Researcher: The target is dihydroneopterin aldolase from Sutterella, possibly just one domain of it: MSTLPSPESLRFSCRRIFLKNLRLTCRIGAYETERSASQSVVFNADIWVRFSASSSQRDALEDVLNYDLAVEIFREESSRGHIDLQETLVDRIAERLSNLPGVELIRISSEKTEAYDDADAIGVEVWRSGSPLLT

The starting design is a 70-residue minibinder: SAEERMKLYPPEQLLRMIRADIAILENAIKNITKEIENGAEGFSRSDLEFMRAKYTRELAYLRKLERKLQ

Predicted structure:
Amino acid sequence: MSTLPSPESLRFSCRRIFLKNLRLTCRIGAYETERSASQSVVFNADIWVRFSASSSQRDALEDVLNYDLAVEIFREESSRGHIDLQETLVDRIAERLSNLPGVELIRISSEKTEAYDDADAIGVEVWRSGSPLLT
Amino acid sequence: SAEERMKLYPPEQLLRMIRADIAILENAIKNITKEIENGAEGFSRSDLEFMRAKYTRELAYLRKLERKLQ
């Protein structure tokens, strides 16, 4: 059905960029107590970017994916207003990341670390194929 | 769409981007082919064959576009 490139096969054409444990304050959750207060959400991501859109050959920022743009997408979507579902937040972030130049594959996860007393976290993870720069 | 994104760039810059992409895909196809010839099996082989086919189609498209813009 849907065919995603595998990370292993992407090593021939892509650089993996990763984001580890980005902690952001979000208005998120369907319960009444969640609607009145923000809570911490932790994000992790892997972004596979084609070498043509992420080249170190000239040691120049304009030749690589701008990490600041990727992080700002997380920040902007996390601060837009109240969202009931982690799925909604993660899907919005994935859609925007998938449209960055040269991105072939994305893995994003989010987790709420305070939702259950007897669990360290509950979260969602999505995988999305990207839209390469010219194809 | 690809056509919409292409309109965002001056023709000279677009041609450089196309040529960079062509070089990357040519090298990727070559390396994928070597990996398959070196005995990749099962899911790994299937994944490599899928990616080679995908990149081969993209390469053909990019070469057409390069000819158009030269």
């Amino acid at each position: 059905m849907s065919t995603l490139p595998s990370p292993e096969s992407l090593r021939f054409s892509c650089r993996r960029i990763f984001l580890k444990n980005l902690r952001l304050t979000c208005r998120i959750g369907a319960y009444e107590t969640e609607r009145s207060a923000s809570q911490s959400v932790v994000f992790n991501a892997d972004i596979w970017v084609r070498f043509s859109a992420s080249s170190s050959q000239r040691d120049a920022l304009e030749d690589v994916l701008n990490y600041d743009l990727a992080v700002e997408i997380f920040r902007e979507e996390s601060s837009r207003g109240h969202i009931d579902l982690q799925e909604t937040l993660v899907d919005r972030i994935a859609e925007r990341l998938s449209n960055l130049p040269g991105v072939e594959l994305i893995r994003i996860s989010s987790e709420k670390t305070e939702a259950y007393d007897d669990a360290d976290a509950i979260g969602v993870e999505v995988w999305r194929s990207g839209s390469p720069l010219l194809t | 769409s690809a056509e919409e994104r292409m309109k965002l760039y001056p023709p000279e810059q677009l041609l450089r981007m196309i040529r960079a992409d062509i070089a990357i895909l040519e090298n990727a196809i070559k390396n994928i082919t070597k990996e398959i010839e070196n005995g990749a099996e099962g899911f790994s082989r299937s994944d490599l064959e899928f990616m080679r086919a995908k990149y081969t189609r993209e390469l053909a498209y990019l070469r057409k576009l390069e000819r158009k813009l030269q």

How does it sit?

Modeller: All structures and binding effects here are computed predictions, not laboratory measurements. On the binder's second helix, D21 and I24 meet the target around R50 and S52, while A28, N31, I32 and E35 gather around target F12. The third helix runs from the target's N-terminal region, past E104 and R50, to its C-terminal tail, which the first helix also reaches.

Researcher: Good or bad for binding: R5K with Y55W?

Modeller: Very bad, by prediction. In the parent, binder R5 hydrogen-bonds to the backbone of target P132 and L133, and binder Y55 to target S13 and E104. Lysine has a shorter reach, and tryptophan is bulkier and lacks the hydroxyl. Either could be responsible, but the variant has no reliable placement to inspect. The starting design remains the parent.

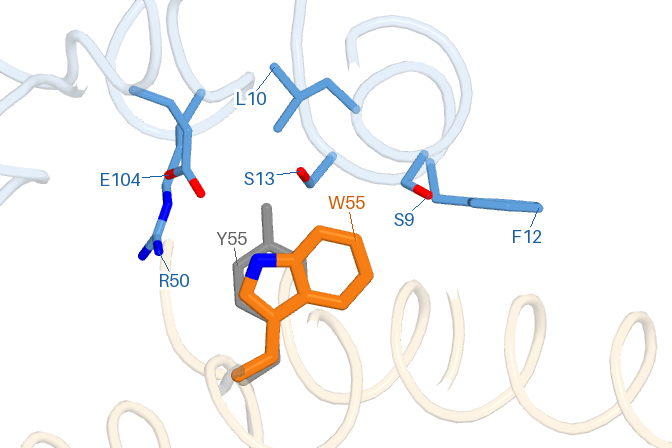
Y55W with target F12, S13, R50 and E104, showing the old side chain in gray, the new in orange and the target's residues in blue. In every panel, a dashed line is a polar contact in that particular model; the description keeps to bonds found in a majority of the models.

Researcher: Does the E58T variant gain or lose affinity?

Modeller: It loses a great deal of predicted affinity. Binder E58, on the third helix, forms a salt bridge with target R50 and touches target T135. Threonine is short and neutral, so losing that charge pairing may be why no convincing complex emerges.

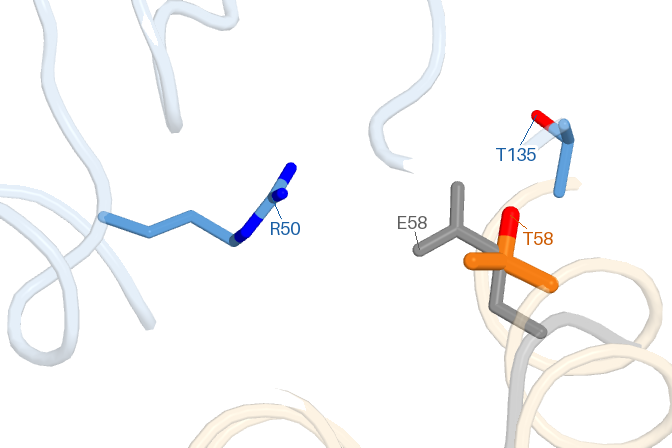
E58T with target R50 and T135.

Researcher: Tighter or looser binding after I32M?

Modeller: Tighter, as modelled. Both side chains rest against target F12, so the contacts alone don't explain the gain. Flexible, unbranched methionine may fit the aromatic ring more comfortably. This variant becomes the parent.

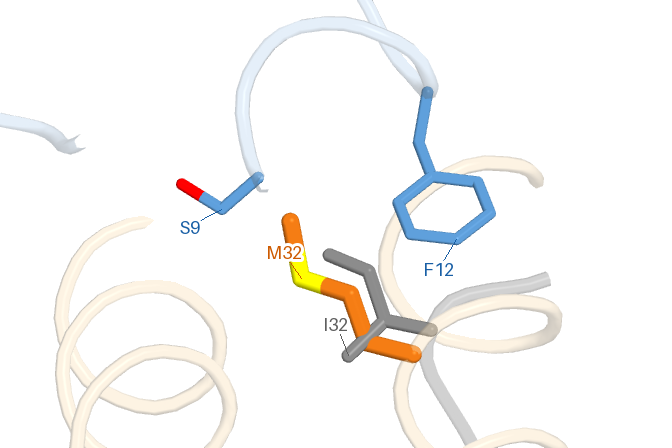
I32M with target S9 and F12.

Researcher: With Y61A, does the binder become less sticky toward the target?

Modeller: No, it is predicted to become stickier. Binder Y61, on the third helix, only grazes target L134, whereas alanine sits against target T135. Binder D21, L25 and L62 gain packing with target S52, R50 and T135 respectively, though binder L14 loses target L134. Removing the large ring may let the helices settle closer. Y61A is carried forward.

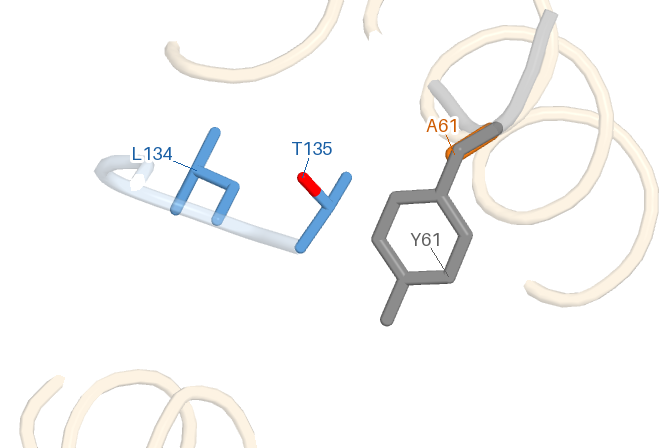
Y61A with target L134 and T135.

Researcher: Is the effect of Y55F on affinity positive, negative, or null?

Modeller: Strongly negative in the prediction. Phenylalanine still lies against target S13, but the hydrogen bonds to target S13 and E104 disappear, as does the ring's contact with E104. That glutamate gains a salt bridge with binder K54, yet also ends up near the like charge of binder E58. Since the mutation removes only a hydroxyl, its bonds appear to matter greatly. Tyrosine stays.

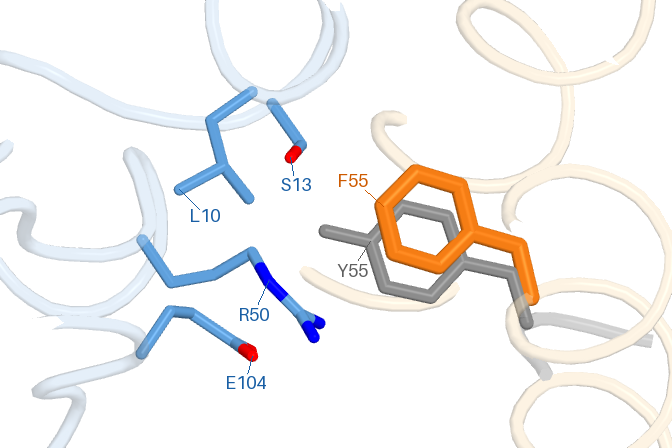
Y55F with target L10, S13, R50 and E104.

Researcher: Would the D47S variant be preferred over the parent?

Modeller: No; neither is expected to bind better. Binder D47, early in the third helix, hydrogen-bonds to target S6. Serine merely brushes target S6 and S9, while binder L48 gains contact with S9. The bond seems dispensable or compensated, and the parent stands.

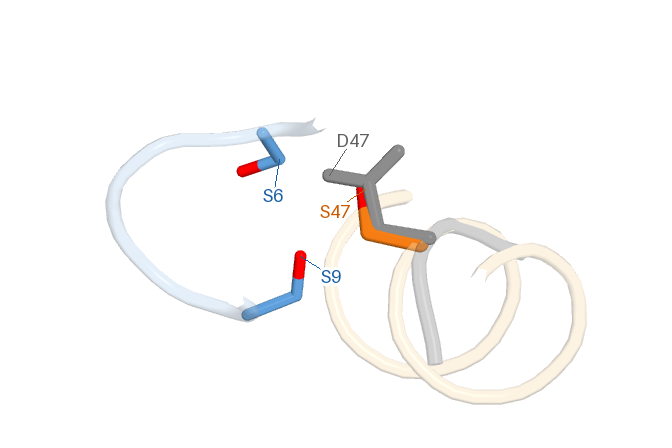
D47S with target S6 and S9.

Researcher: Good or bad for binding: I24V with F43E?

Modeller: Good, by prediction. The smaller valine keeps isoleucine's contacts with target S13, R50, F51 and S52. Binder position 43 has no lasting contact with the target as either residue. The contacts don't explain the improvement, and neither mutation can be credited alone. Both join the parent.

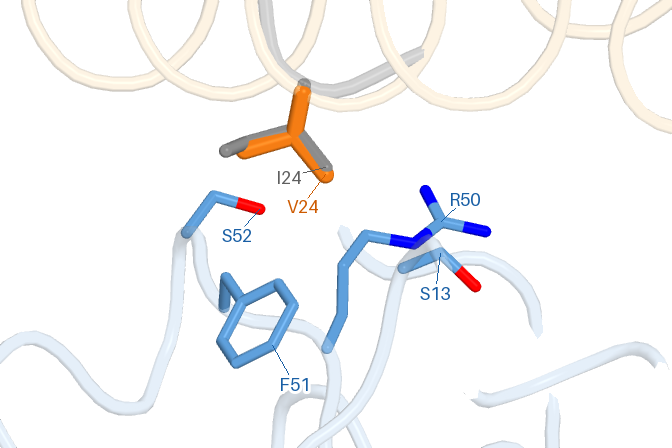
I24V with target S13, R50, F51 and S52.

Researcher: Tell me whether the I18V variant gains or loses affinity.

Modeller: Neither; computed affinity is about unchanged. At this second-helix position, both residues lean on target L134. Valine apparently offers enough hydrophobic surface despite being a carbon smaller. The parent keeps isoleucine.

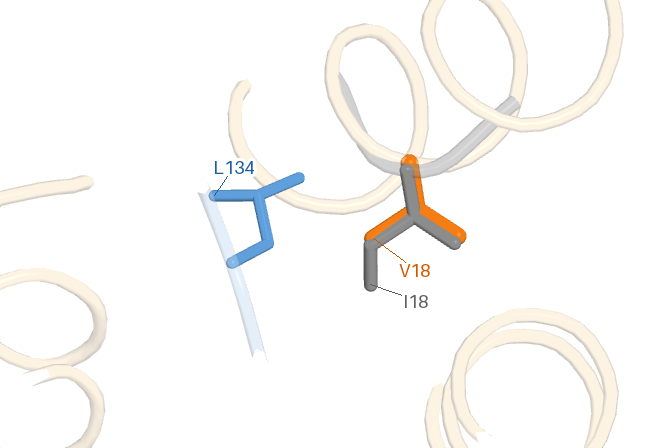
I18V with target L134.

Researcher: Tighter or looser after I18A with D21E?

Modeller: Neither, really, as modelled. Alanine hardly reaches target L134, while glutamate preserves aspartate's salt bridge to target R50 and hydrogen bond to target S52. Binder V24 and L25 lose touch with that arginine, but binder R5 and M17 gain packing against target L133, and binder K54 pairs with target E104. These shifts may cancel out. Neither mutation is kept.

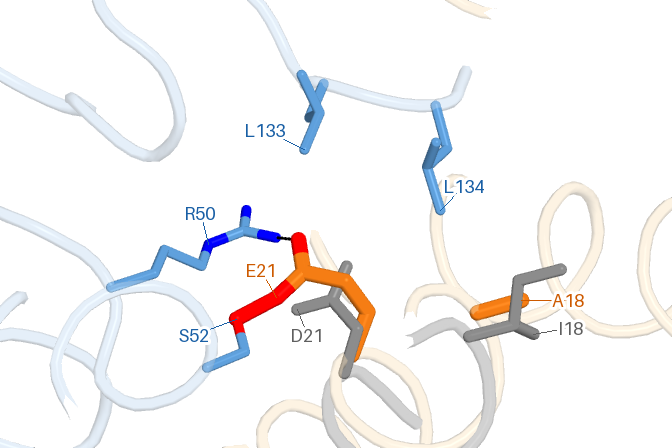
D21E and I18A with target R50, S52, L133 and L134.

Researcher: Does N27M make the binder less sticky?

Modeller: No, it is predicted to be about equally sticky. Binder N27 only skims target F12, and methionine finds no consistent partner, although binder L48 picks up contact with F12. This second-helix position looks peripheral, and the parent is unchanged.

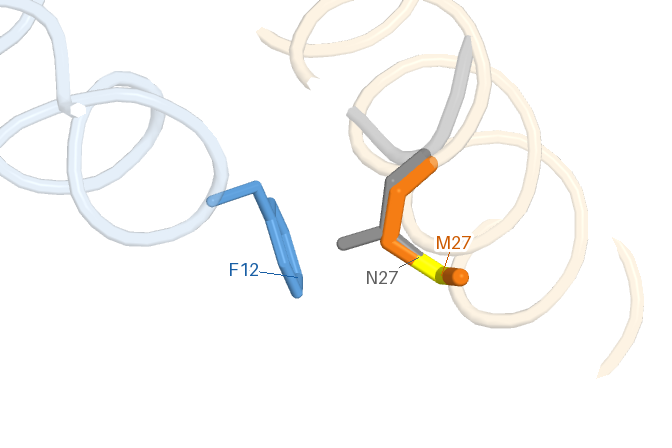
N27M with target F12.

Researcher: Is the effect of D21R with M51V positive, negative, or null?

Modeller: Sharply negative for predicted affinity, with no trustworthy bound arrangement. Binder D21 normally engages target R50 and S52, and arginine would bring a positive charge up to another. Binder M51, on the third helix, lies against target P5 and S9, which the shorter valine might not reach. Repulsion is plausible, but the mutations' effects cannot be separated. Both are dropped.

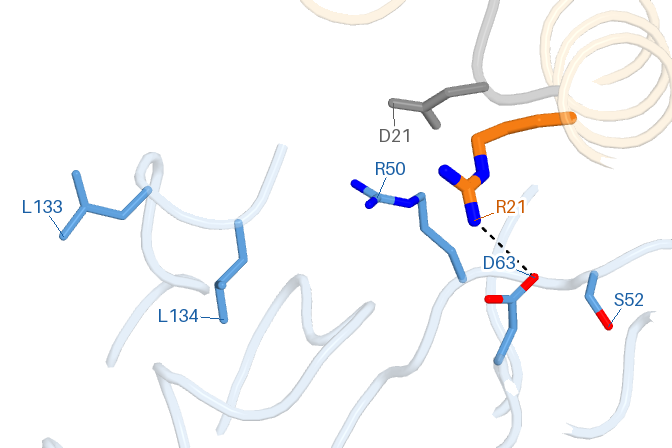
D21R with target R50, S52, D63, L133 and L134.

Researcher: Would D47N be preferred over the parent for engaging the target?

Modeller: No; their expected binding is much the same. Asparagine stays against target S6 but lacks aspartate's hydrogen bond to it. Together with D47S, this suggests that neither the bond nor the charge is essential. The parent retains aspartate.

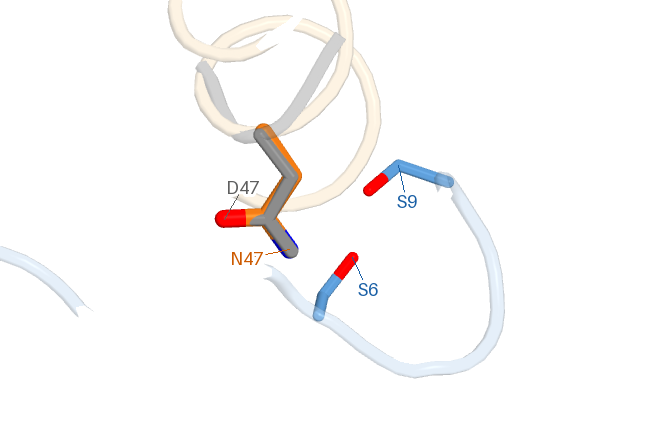
D47N with target S6 and S9.

Researcher: Good or bad for binding: R5F with V24N?

Modeller: Bad, the prediction says. Phenylalanine trades arginine's hydrogen bond to the backbone of target L133 for nonpolar contact with target L133 and L134. Asparagine hydrogen-bonds to target S52 and the S13 backbone, but loses valine's packing against target S13 and R50. Burying an amide may cost more than its new bonds repay, though the lost arginine could equally be responsible. The parent stands.

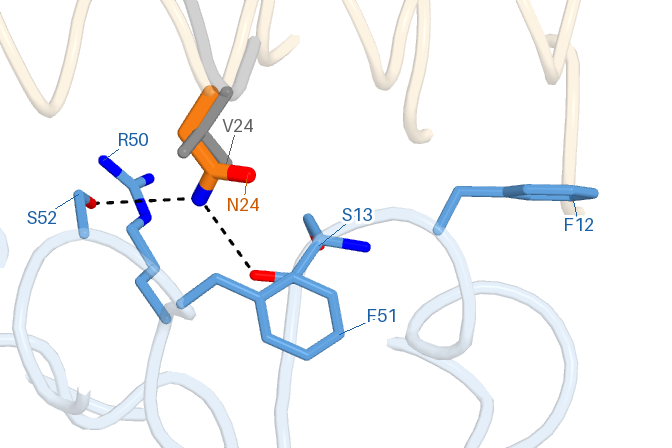
V24N with target F12, S13, R50, F51 and S52.

Researcher: Does the variant with A28Y and E35W gain or lose affinity?

Modeller: It loses predicted affinity heavily. In the parent, binder A28 and E35 both touch target F12, and E35 forms a salt bridge with target R11. Tryptophan keeps the ring contact but gives up the bridge, while tyrosine reaches over to bond with the backbone of target S13 and F51. The binder shifts, and its D21 loses hold of target S52. The added bulk may force that movement, though neither mutation is isolated. Neither is kept.

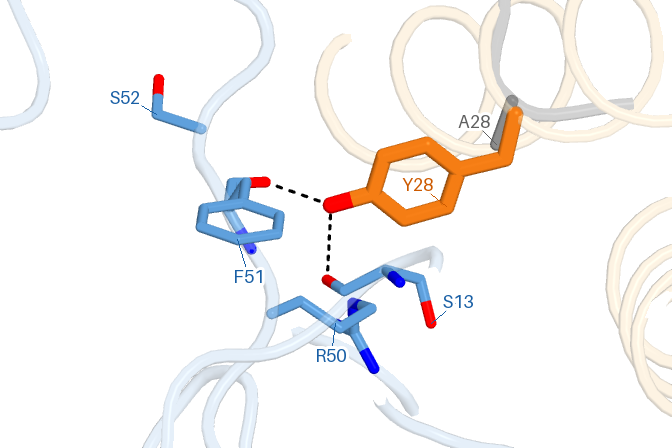
A28Y, with the old binder laid onto the new pose, beside target S13, R50, F51 and S52.

Researcher: Tighter or looser after V24Q with D47L?

Modeller: Far looser, as modelled, and the binder cannot be placed with confidence. Glutamine puts a longer, polar side chain where valine nestles among target S13, R50, F51 and S52. Leucine cannot make aspartate's hydrogen bond to target S6. Earlier variants tolerate losing that bond, which casts suspicion on V24Q, but leucine could bring its own penalty. The parent stays.

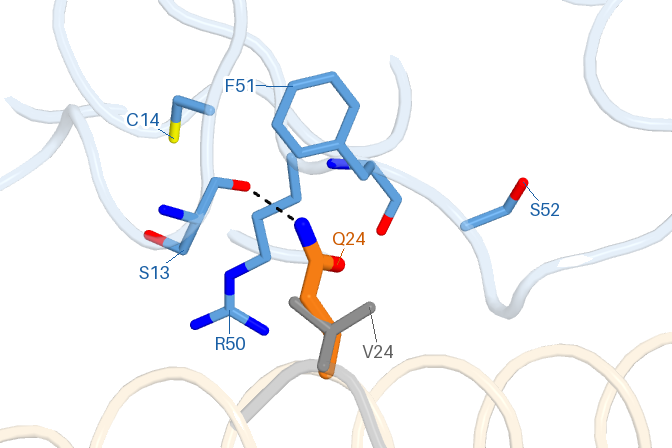
V24Q with target S13, C14, R50, F51 and S52.

Researcher: Would the F50W variant be preferred over the parent?

Modeller: No; neither is predicted to bind better. Binder F50, on the third helix, touches target T3. Tryptophan spreads across target T3, L4 and P5, and binder R5 gains contact with target P101. Covering more of this terminal loop seems to add little, so phenylalanine remains.

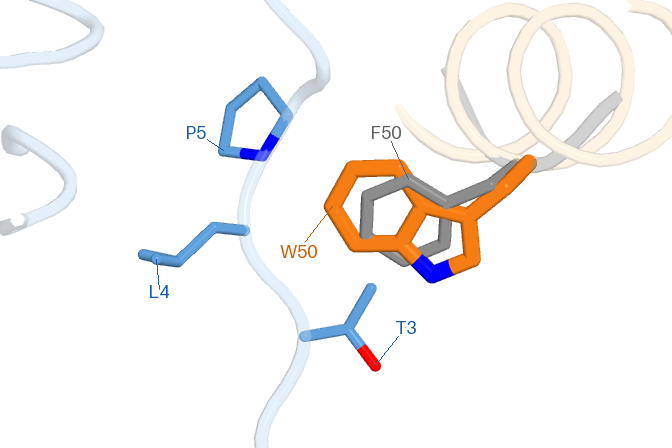
F50W with target T3, L4 and P5.

Researcher: Which design ranks best overall?

Modeller: The one carrying I24V, I32M, F43E and Y61A. Its predicted binding is far better than the starting design's, and its interface is modelled with confidence.

Its sequence is: SAEERMKLYPPEQLLRMIRADIAVLENAIKNMTKEIENGAEGESRSDLEFMRAKYTRELAALRKLERKLQ

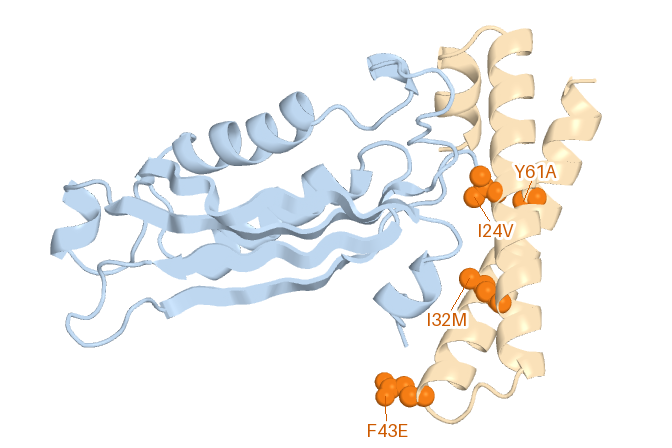
The whole final complex, with the target in pale blue, the binder in pale orange and the side chains that differ from the start as orange spheres.

Researcher: What does this target want from a binder?

Modeller: The predictions favor polar anchors surrounded by closely fitting hydrophobic side chains. The clearest anchors are binder Y55, whose hydroxyl bonds to target S13 and E104, and binder E58, which pairs with target R50. An acid at binder position 21 also meets that arginine, and either aspartate or glutamate appears workable. Binder R5 and E35 seem worth retaining, though they change only alongside other mutations.

For packing, the predictions favor methionine at binder position 32 against target F12, alanine at 61 beside the target's tail, and a compact nonpolar residue at 24, where valine's gain comes jointly with F43E. Binder positions 18, 27, 47 and 50 tolerate some variation without benefit.

They disfavor removing the hydroxyl at binder position 55 or replacing the acid at 58 with threonine. Less certainly, because the evidence comes from paired mutations, they also disfavor a positive charge at 21, polar amides at 24 and bulky aromatics at 28 and 35.